**Sequential side-chain swaps in an antibody Fv against a Chryseolinea sorting domain**

The target is a Por secretion system C-terminal sorting domain-containing protein from Chryseolinea; domains of this family mark bacterial proteins for export. The sequence used here may be only one domain of the full protein.

Target sequence: MKPVIYPNPADEFIRIDNSNLCINLYTALGHEVPIVVTPRSDGQYMQVRHLPEGMYFIRTNDHENIALQKVIVLHDR

The binder is an antibody Fv, a heavy variable domain (H:) paired with a light one (L:), numbered sequentially along each chain.

Starting design: VH: QVQLQQSGAELSKPGASVKMSCKASGYNFAVHFMHWIKQRPGQGLEWIGYIIAEIDFTEYNQNFKDKATLTADKSSSTAYMELSSLTSEDSAVYYCARLDPKDDYWGQGTTLTVSS VL: DIQLTQSPSSLAVSAGDNVTMSCKSSQSLYHSAIGQNMLAWYQQKPGQSPKLLIYWASTRQSGVPDRFTGSGSGTDFTLTISRVQVEDLAIYYCHQSYSKMTFGGGTKLEIK

This is the structural model for those sequences.
Amino acid sequence: MKPVIYPNPADEFIRIDNSNLCINLYTALGHEVPIVVTPRSDGQYMQVRHLPEGMYFIRTNDHENIALQKVIVLHDR
Amino acid sequence: QVQLQQSGAELSKPGASVKMSCKASGYNFAVHFMHWIKQRPGQGLEWIGYIIAEIDFTEYNQNFKDKATLTADKSSSTAYMELSSLTSEDSAVYYCARLDPKDDYWGQGTTLTVSS
Amino acid sequence: DIQLTQSPSSLAVSAGDNVTMSCKSSQSLYHSAIGQNMLAWYQQKPGQSPKLLIYWASTRQSGVPDRFTGSGSGTDFTLTISRVQVEDLAIYYCHQSYSKMTFGGGTKLEIK
């Protein structure tokens, strides 16, 4: 089971619907990126405004399941 | 205990195709990058591309887009590379590798010889 | 694509010498999201697979002797091996993982 993430492409943030997940972000070549994640009542919000544009992979882990999802960061909006 | 075990040496003729394998153990194969690297005798290393089995995602070096095809089987934790339209320039050792930022894991290499 | 140019292509030294080799990149390897230079050094001994020595330009991999020192940033990088030992006979490759992956042409180290 993998959480819903949006928007994709993302400019300022990525929302992750499940608030009980460990979240990691990786570049297109698998390098872990330092992230800031803010919990809110409707999910977790990852800041991406500062990231170079491109493809990234989000890994989510609830200690039973690991999911990996592709996301695009795009800032010219 | 990460281990990458590659298939055995191959002898092929020009114009044929060959498919080699890389069996992974000791980690969650499907969610990690599996890279392939070519090394011709007496020459350096060339990155071919990678595959992420969980999402069936591949990325290729432009020079290999028409030469190599990367696939994977999650159930057997095995990555595959097929090389097509073989020439003598394809004679090389081919490595599979998991290349983490802080760690590297390499297969033992598969030697391909293409001879007329 | 990012090109990596290594020099010299080969060198021969006596055991106990210090050696320095260079890797130059066609573009900066500093990745602002990671805060690191995406340059690594690999050692390949005869008949063996490559082995990571240094990542992020200057951080030694676990188990790598402190006589191996990486330095540099941006486009210019250096590997220094102090008090070279016979076991250091290898080809040394720089490698970038900023955008796709590329390897330098290698520097072959021989012991006289």
């Amino acid at each position: 089971m993998k959480p819903v993430i949006y928007p994709n492409p993302a400019d300022e943030f990525i929302r992750i619907d499940n608030s009980n997940l460990c979240i990691n972000l990786y570049t297109a070549l698998g390098h872990e990126v330092p992230i800031v994640v803010t919990p809110r009542s409707d999910g977790q919000y990852m800041q991406v405004r500062h990231l170079p544009e491109g493809m990234y992979f989000i890994r989510t882990n609830d200690h039973e399941n690991i999911a990996l999802q592709k996301v695009i960061v795009l800032h010219d909006r | 205990q990460v281990q990458l075990q590659q298939s055995g040496a191959e002898l092929s003729k020009p114009g044929a195709s060959v498919k080699m394998s890389c069996k992974a153990s000791g980690y969650n194969f499907a969610v990690h990058f599996m890279h392939w690297i070519k090394q011709r005798p007496g020459q350096g290393l060339e990155w071919i591309g990678y595959i992420i089995a969980e999402i069936d995602f591949t990325e290729y070096n432009q020079n290999f887009k028409d030469k190599a095809t990367l696939t994977a089987d999650k159930s057997s934790s095995t990555a595959y590379m097929e090389l097509s339209s073989l020439t003598s320039e394809d004679s090389a050792v081919y490595y599979c590798a998991r290349l983490d930022p802080k760690d590297d894991y390499w297969g033992q290499g598969t030697t391909l010889t293409v001879s007329s | 694509d990012i090109q990596l140019t290594q020099s010299p292509s080969s060198l021969a030294v006596s055991a106990g010498d210090n050696v320095t080799m260079s890797c130059k990149s066609s573009q900066s390897l500093y990745h602002s999201a990671i805060g690191q230079n995406m340059l690594a050094w690999y050692q390949q001994k005869p008949g063996q697979s490559p082995k990571l020595l240094i990542y992020w330009a200057s951080t030694r991999q676990s188990g790598v002797p402190d006589r191996f020192t990486g330095s540099g940033s941006g486009t210019d990088f250096t590997l220094t091996i102090s008090r070279v030992q016979v076991e250091d006979l290898a080809i040394y490759y720089c490698h970038q993982s900023y955008s796709k992956m590329t390897f330098g042409g290698g520097t072959k180290l021989e012991i006289k």

All structures and all stated effects on binding come from a structure prediction model, and none from a laboratory test.

The site combines a greasy strand surface (target Met55, Phe57, Ile66, Leu68) with a loop running from target Thr27 to Pro34, which offers exposed backbone and the polar side chains of His31 and Glu32. Target Leu51 and Pro52 lie at its edge. In the starting design, H:Phe33 covers target Ala28, Leu29, Gly30 and Phe57, while H:Tyr50 hydrogen-bonds to the backbone of target Ala28 and rests on Leu29. H:Ile52, H:Ile55 and H:Phe57 cover the strands. H:Pro101 and several light-chain residues, among them L:Ile34, L:Met38 and L:Ser97, gather around target His31. Each mutant below is compared with the reference, the best design up to that point.

The first mutant carries H:P101Y, in CDR-H3. The proline it replaces sits against target His31 and makes no hydrogen bond. Per the model, H:P101Y probably enhances recognition of the target, and it becomes the reference. H:Tyr101 still contacts His31, and H:Val31 now reaches target Ile66. A larger aromatic side chain plausibly fills the space beside His31 better than proline.

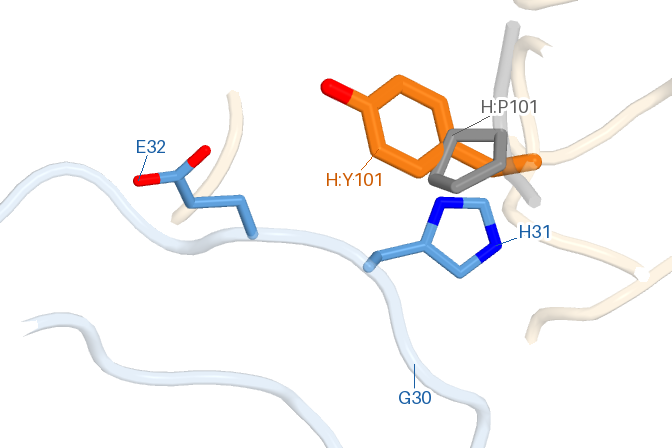
Close-up of H:P101Y with target Gly30, His31 and Glu32; the old side chain is gray, the new one orange and the target's residues blue. Dashes in these pictures mark polar contacts in a single prediction; the text follows the consensus of the predictions, so the two can differ.

Next, H:Y101D is combined with L:I34V. H:Tyr101 lies on target His31; L:Ile34, in CDR-L1, touches His31 and Val33. The H:Y101D+L:I34V variant's binding to the target is predicted to outperform the reference, and both swaps are kept. H:Asp101 hydrogen-bonds to His31 and to the backbone of Glu32, whereas L:Val34 makes only light contacts. A small acidic side chain appears to suit this polar loop, though the pair does not show how much each swap contributes.

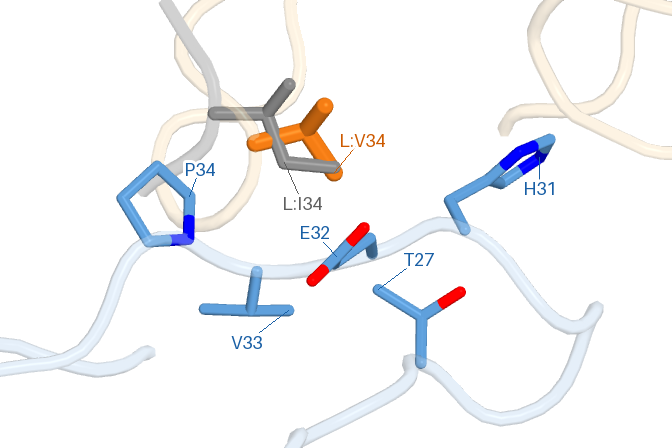
Close-up of L:I34V with target Thr27, His31, Glu32, Val33 and Pro34.

H:F57W joins L:V34I, which restores the original isoleucine. H:Phe57, in CDR-H2, covers target Met55, Phe57 and Lys70, while L:Val34 only grazes the loop. Given H:F57W+L:V34I, the variant is expected to fall short of the reference in binding the target, so neither swap is kept. H:Trp57 touches the same residues as the phenylalanine, and L:Ile34 regains His31 and Val33, but L:Ala33 loses Val33. The contacts do not clearly explain the decline; tryptophan's extra bulk may fit less well.

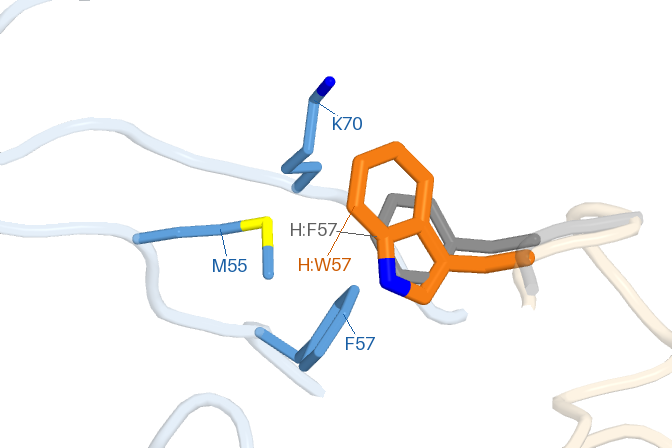
Close-up of H:F57W with target Met55, Phe57 and Lys70.

The following mutant pairs H:D101R with L:K100Y. H:Asp101 holds target His31 and the backbone of Glu32; L:Lys100, in CDR-L3, merely brushes Leu29. Per the model, H:D101R+L:K100Y probably impairs recognition of the target, and the reference stands. H:Arg101 forms a salt bridge with Glu32 but gives up the contacts with His31, and L:Tyr100 does no more than the lysine did. The new charge pairing seems not to repay what is lost.

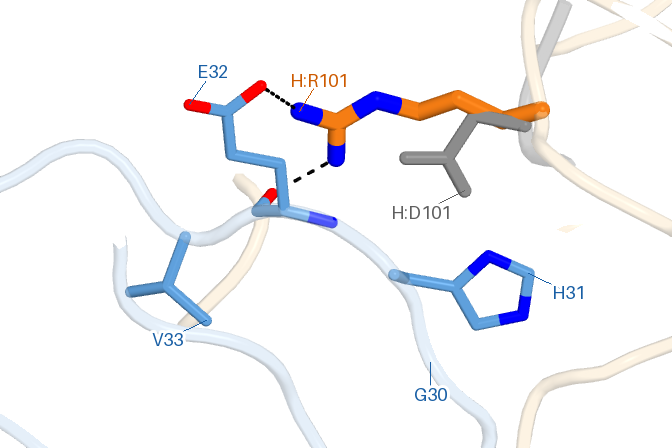
Close-up of H:D101R with target Gly30, His31, Glu32 and Val33.

In H:Y50F+L:M38Y, the first swap removes a hydroxyl from CDR-H2 and the second places an aromatic ring in CDR-L1. H:Tyr50 hydrogen-bonds to the backbone of target Ala28 and covers Ala28 and Leu29; L:Met38 lies on His31. The variant's binding to the target is predicted to underperform the reference by a wide margin, and the pair is dropped. H:Phe50 has no hydrogen bond and only faint contact with the loop, while L:Tyr38 still meets His31. Loss of the polar hydroxyl is a likely contributor, but L:M38Y may share the blame.

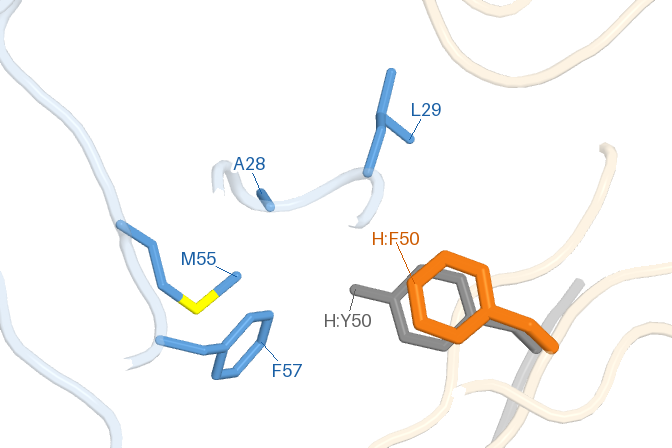
Close-up of H:Y50F with target Ala28, Leu29, Met55 and Phe57.

Another mutant unites H:Y50N with L:A33R. The tyrosine has the role just described, and L:Ala33 sits snugly against target Val33 and Pro52. Given H:Y50N+L:A33R, the variant is expected to fall far short of the reference in binding the target; it is set aside. The model finds no reliable placement for this complex, so there are no new contacts to interpret. A long, charged arginine is a poor match for the small nonpolar pocket that alanine occupies, and asparagine lacks tyrosine's ring.

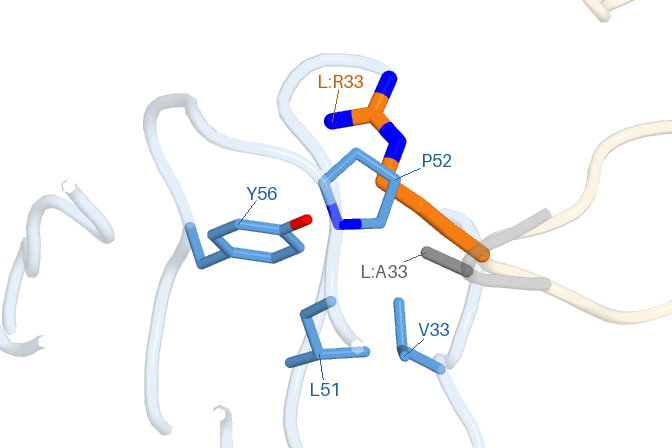
Close-up of L:A33R with target Val33, Leu51, Pro52 and Tyr56.

H:N28T and H:F33K both fall in CDR-H1. H:Asn28 has slight contact with target Ile66, while H:Phe33 covers Ala28, Leu29, Gly30 and Phe57. Per the model, H:N28T+H:F33K probably impairs recognition of the target severely, and the reference is unchanged. Again no trustworthy pose emerges. The likelier cause is lysine, whose charge is ill suited to a largely nonpolar surface, although H:N28T is not tested apart from it.

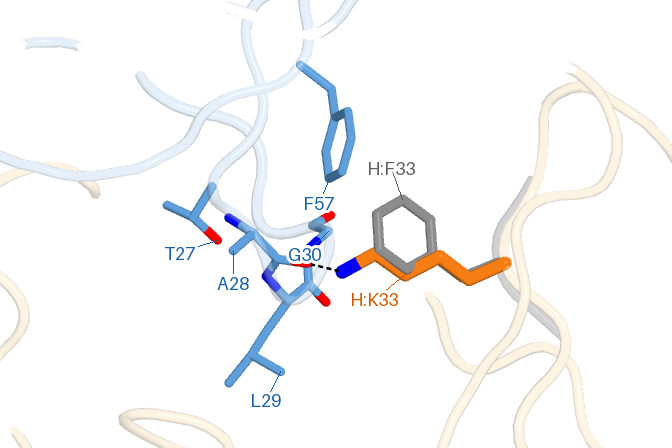
Close-up of H:F33K with target Thr27, Ala28, Leu29, Gly30 and Phe57.

The H:F57L+L:M38E mutant alters one residue over the strands and one beside the loop. H:Phe57 spans target Met55, Phe57 and Lys70; L:Met38 rests on His31. The variant's binding to the target is predicted to underperform the reference by far, and both swaps are discarded. H:Leu57 keeps Met55 and Phe57 but loses Lys70, L:Glu38 remains on His31, and H:Asp101 loses its hydrogen bond to the backbone of Glu32. Leucine's smaller, non-aromatic side chain may cover the strands less well; the share due to L:M38E is unknown.

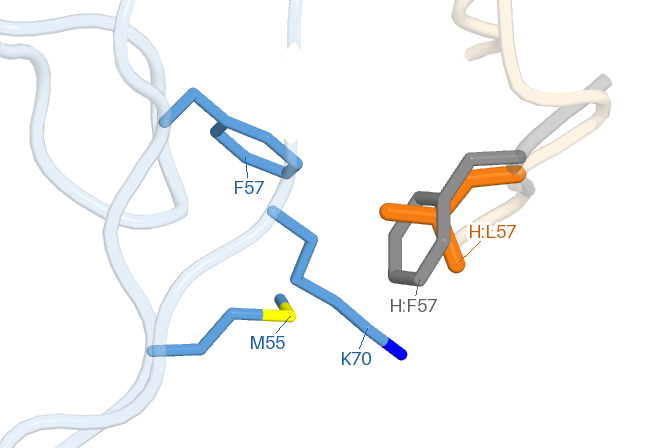
Close-up of H:F57L with target Met55, Phe57 and Lys70.

H:Y50N now appears alone, replacing the tyrosine that bonds to the backbone of target Ala28 and covers Ala28 and Leu29. Given H:Y50N, the variant is expected to fall short of the reference in binding the target, and tyrosine stays. H:Asn50 only skims Ala28 and Leu29, and H:Ile52 and H:Phe57 each lose a strand contact. Asparagine is polar but smaller and has no ring, which probably explains the drop. The decline is milder than when L:A33R is also present, suggesting that the arginine does harm of its own.

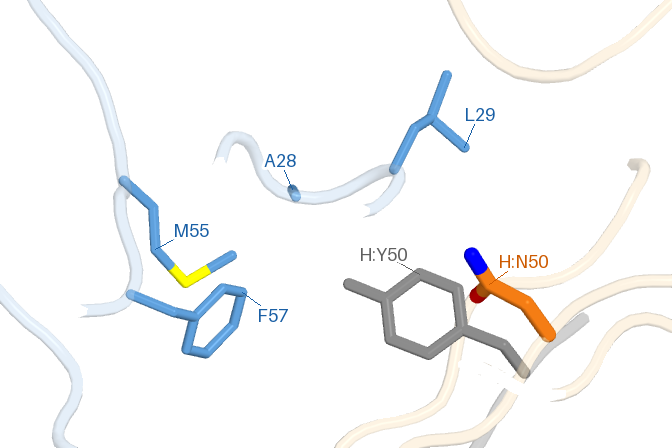
Close-up of H:Y50N with target Ala28, Leu29, Met55 and Phe57.

H:Y50T is paired with L:S97G, in CDR-L3. H:Tyr50 makes its usual contacts with Ala28 and Leu29, and L:Ser97 hydrogen-bonds to target His31 through both its backbone and its side chain. Per the model, H:Y50T+L:S97G probably impairs recognition of the target, and neither swap is retained. H:Thr50 barely reaches Leu29, and L:Gly97 keeps only the backbone hydrogen bond. Threonine has a hydroxyl but not tyrosine's size, and glycine has no side chain to offer His31; the two effects cannot be separated.

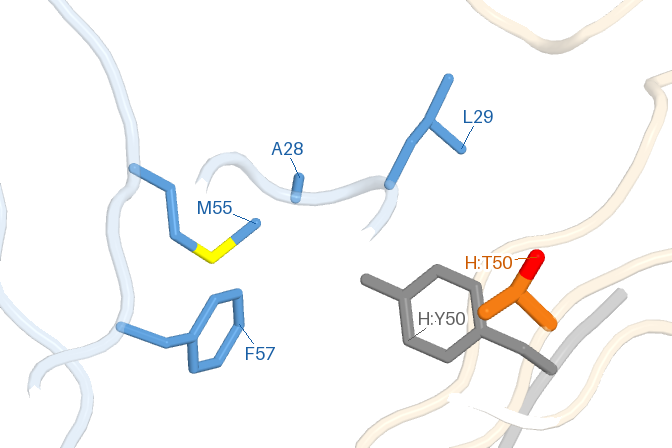
Close-up of H:Y50T with target Ala28, Leu29, Met55 and Phe57.

Next come H:F33H and L:K100E. H:Phe33 makes broad nonpolar contact with Ala28, Leu29, Gly30 and Phe57, and L:Lys100 has only marginal contact with Leu29. The H:F33H+L:K100E variant's binding to the target is predicted to outperform the reference, and both swaps are carried forward. H:His33 still covers Leu29, Gly30 and Phe57 and adds hydrogen bonds to the backbone of Ala28 and Gly30. A ring that is both aromatic and polar plausibly suits this spot. L:Glu100 touches no more than lysine did, so its contribution remains open.

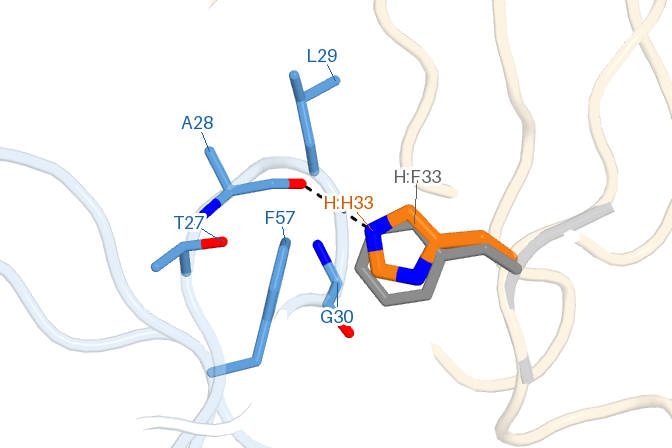
Close-up of H:F33H with target Thr27, Ala28, Leu29, Gly30 and Phe57.

H:Y50A, a single swap, cuts back the tyrosine that bonds to the backbone of target Ala28 and lies on Leu29. Given H:Y50A, the variant is expected to fall short of the reference in binding the target, which therefore keeps its tyrosine. H:Ala50 has no lasting contact with the target, and H:His33 loses Gly30. Alanine is probably too small to reach the loop and has no polar group to bond with it.

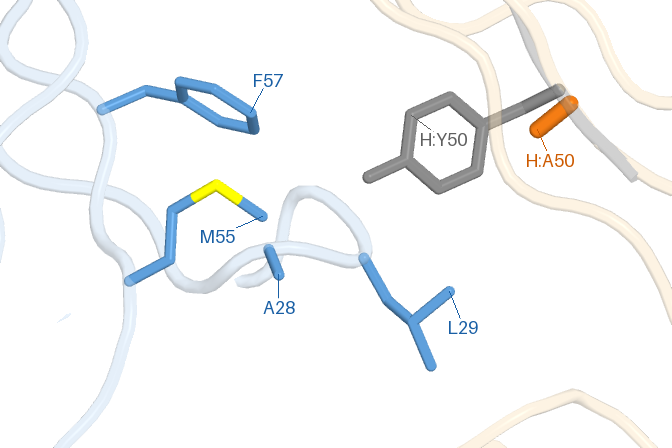
Close-up of H:Y50A with target Ala28, Leu29, Met55 and Phe57.

H:Y50L and H:I55V both modify CDR-H2. H:Tyr50 anchors the loop at Ala28 and Leu29, while H:Ile55 covers target Phe57 and Leu68. Per the model, H:Y50L+H:I55V probably impairs recognition of the target markedly, and the reference remains in place. The binder shifts on the target: H:Leu50 moves onto Phe57, H:Val55 meets Ile66 and Leu68, and H:His33 loses Leu29 and its bond to Gly30. Leucine cannot replace tyrosine's polar contact, a plausible cause of the shift, though H:I55V may add to it.

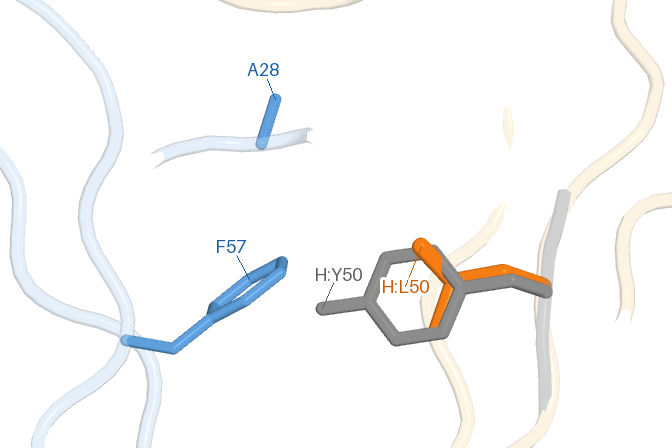
Close-up of H:Y50L, the old binder laid onto the new pose, with target Ala28 and Phe57.

H:H33K is joined by L:Y98H. H:His33 bonds to the backbone of Ala28 and Gly30 and covers Leu29, Gly30 and Phe57; L:Tyr98 just grazes Leu29. The H:H33K+L:Y98H variant's binding to the target is predicted to underperform the reference badly, and the histidine is kept. The model offers no dependable pose. Lysine can hydrogen-bond but lacks an aromatic ring, which may matter here; L:Y98H is an untested partner.

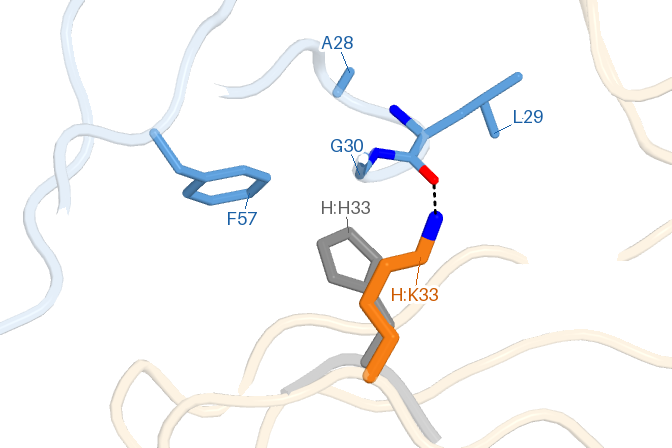
Close-up of H:H33K with target Ala28, Leu29, Gly30 and Phe57.

The last mutant combines H:F57L with H:D101A. H:Phe57 covers target Met55 and Phe57, and H:Asp101 hydrogen-bonds to His31 and to the backbone of Glu32. Given H:F57L+H:D101A, the variant is expected to fall short of the reference in binding the target, and neither swap is adopted. H:Leu57 keeps both strand contacts, but H:Ala101 only touches His31, and L:Ser97 loses its backbone hydrogen bond there. Alanine's lack of a polar group is a likely part of the loss, with H:F57L a possible second part.

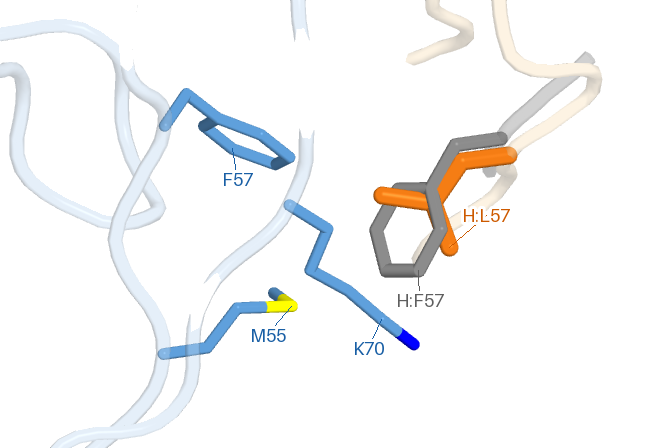
Close-up of H:F57L with target Met55, Phe57 and Lys70.

The best design overall is therefore the H:F33H+L:K100E mutant, which also carries H:P101D and L:I34V relative to the start. It is predicted to bind far better than the starting design.

Final design: VH: QVQLQQSGAELSKPGASVKMSCKASGYNFAVHHMHWIKQRPGQGLEWIGYIIAEIDFTEYNQNFKDKATLTADKSSSTAYMELSSLTSEDSAVYYCARLDDKDDYWGQGTTLTVSS VL: DIQLTQSPSSLAVSAGDNVTMSCKSSQSLYHSAVGQNMLAWYQQKPGQSPKLLIYWASTRQSGVPDRFTGSGSGTDFTLTISRVQVEDLAIYYCHQSYSEMTFGGGTKLEIK

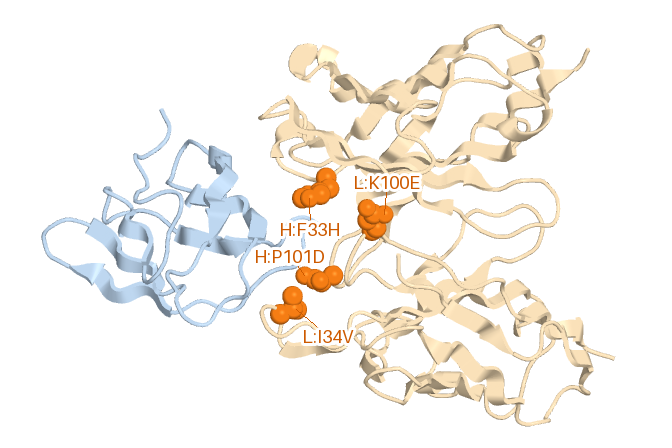
The whole final complex, target pale blue and binder pale orange, with the side chains that differ from the start as orange spheres.

Taken together, the predictions favor a binder that grips the target's loop with polar groups while covering its strands with nonpolar ones. Position H:50 gives the clearest lesson: it wants tyrosine, large, aromatic and able to hydrogen-bond to the backbone of target Ala28. Asparagine and alanine each weaken predicted binding on their own, and phenylalanine, threonine and leucine do no better in combinations. H:33 favors an aromatic side chain, with histidine ahead of phenylalanine in a paired test; lysine is best avoided, as both mutants carrying it fare very poorly. At H:101, facing target His31 and Glu32, aspartate looks best. Tyrosine improves on proline by itself, while arginine and alanine appear in weaker pairs. H:57 seems to want phenylalanine over target Met55 and Phe57, but tryptophan and leucine are never tried alone. H:Ile52 and H:Ile55 supply nonpolar cover nearby; the first is never varied and the second only alongside H:Y50L. On the light chain, L:33 calls for something small, and arginine there is probably harmful. L:Ser97 and L:Met38 both serve target His31, and their replacements appear only in weaker pairs. Valine at L:34 and glutamate at L:100 accompany gains, but neither has been shown to cause one.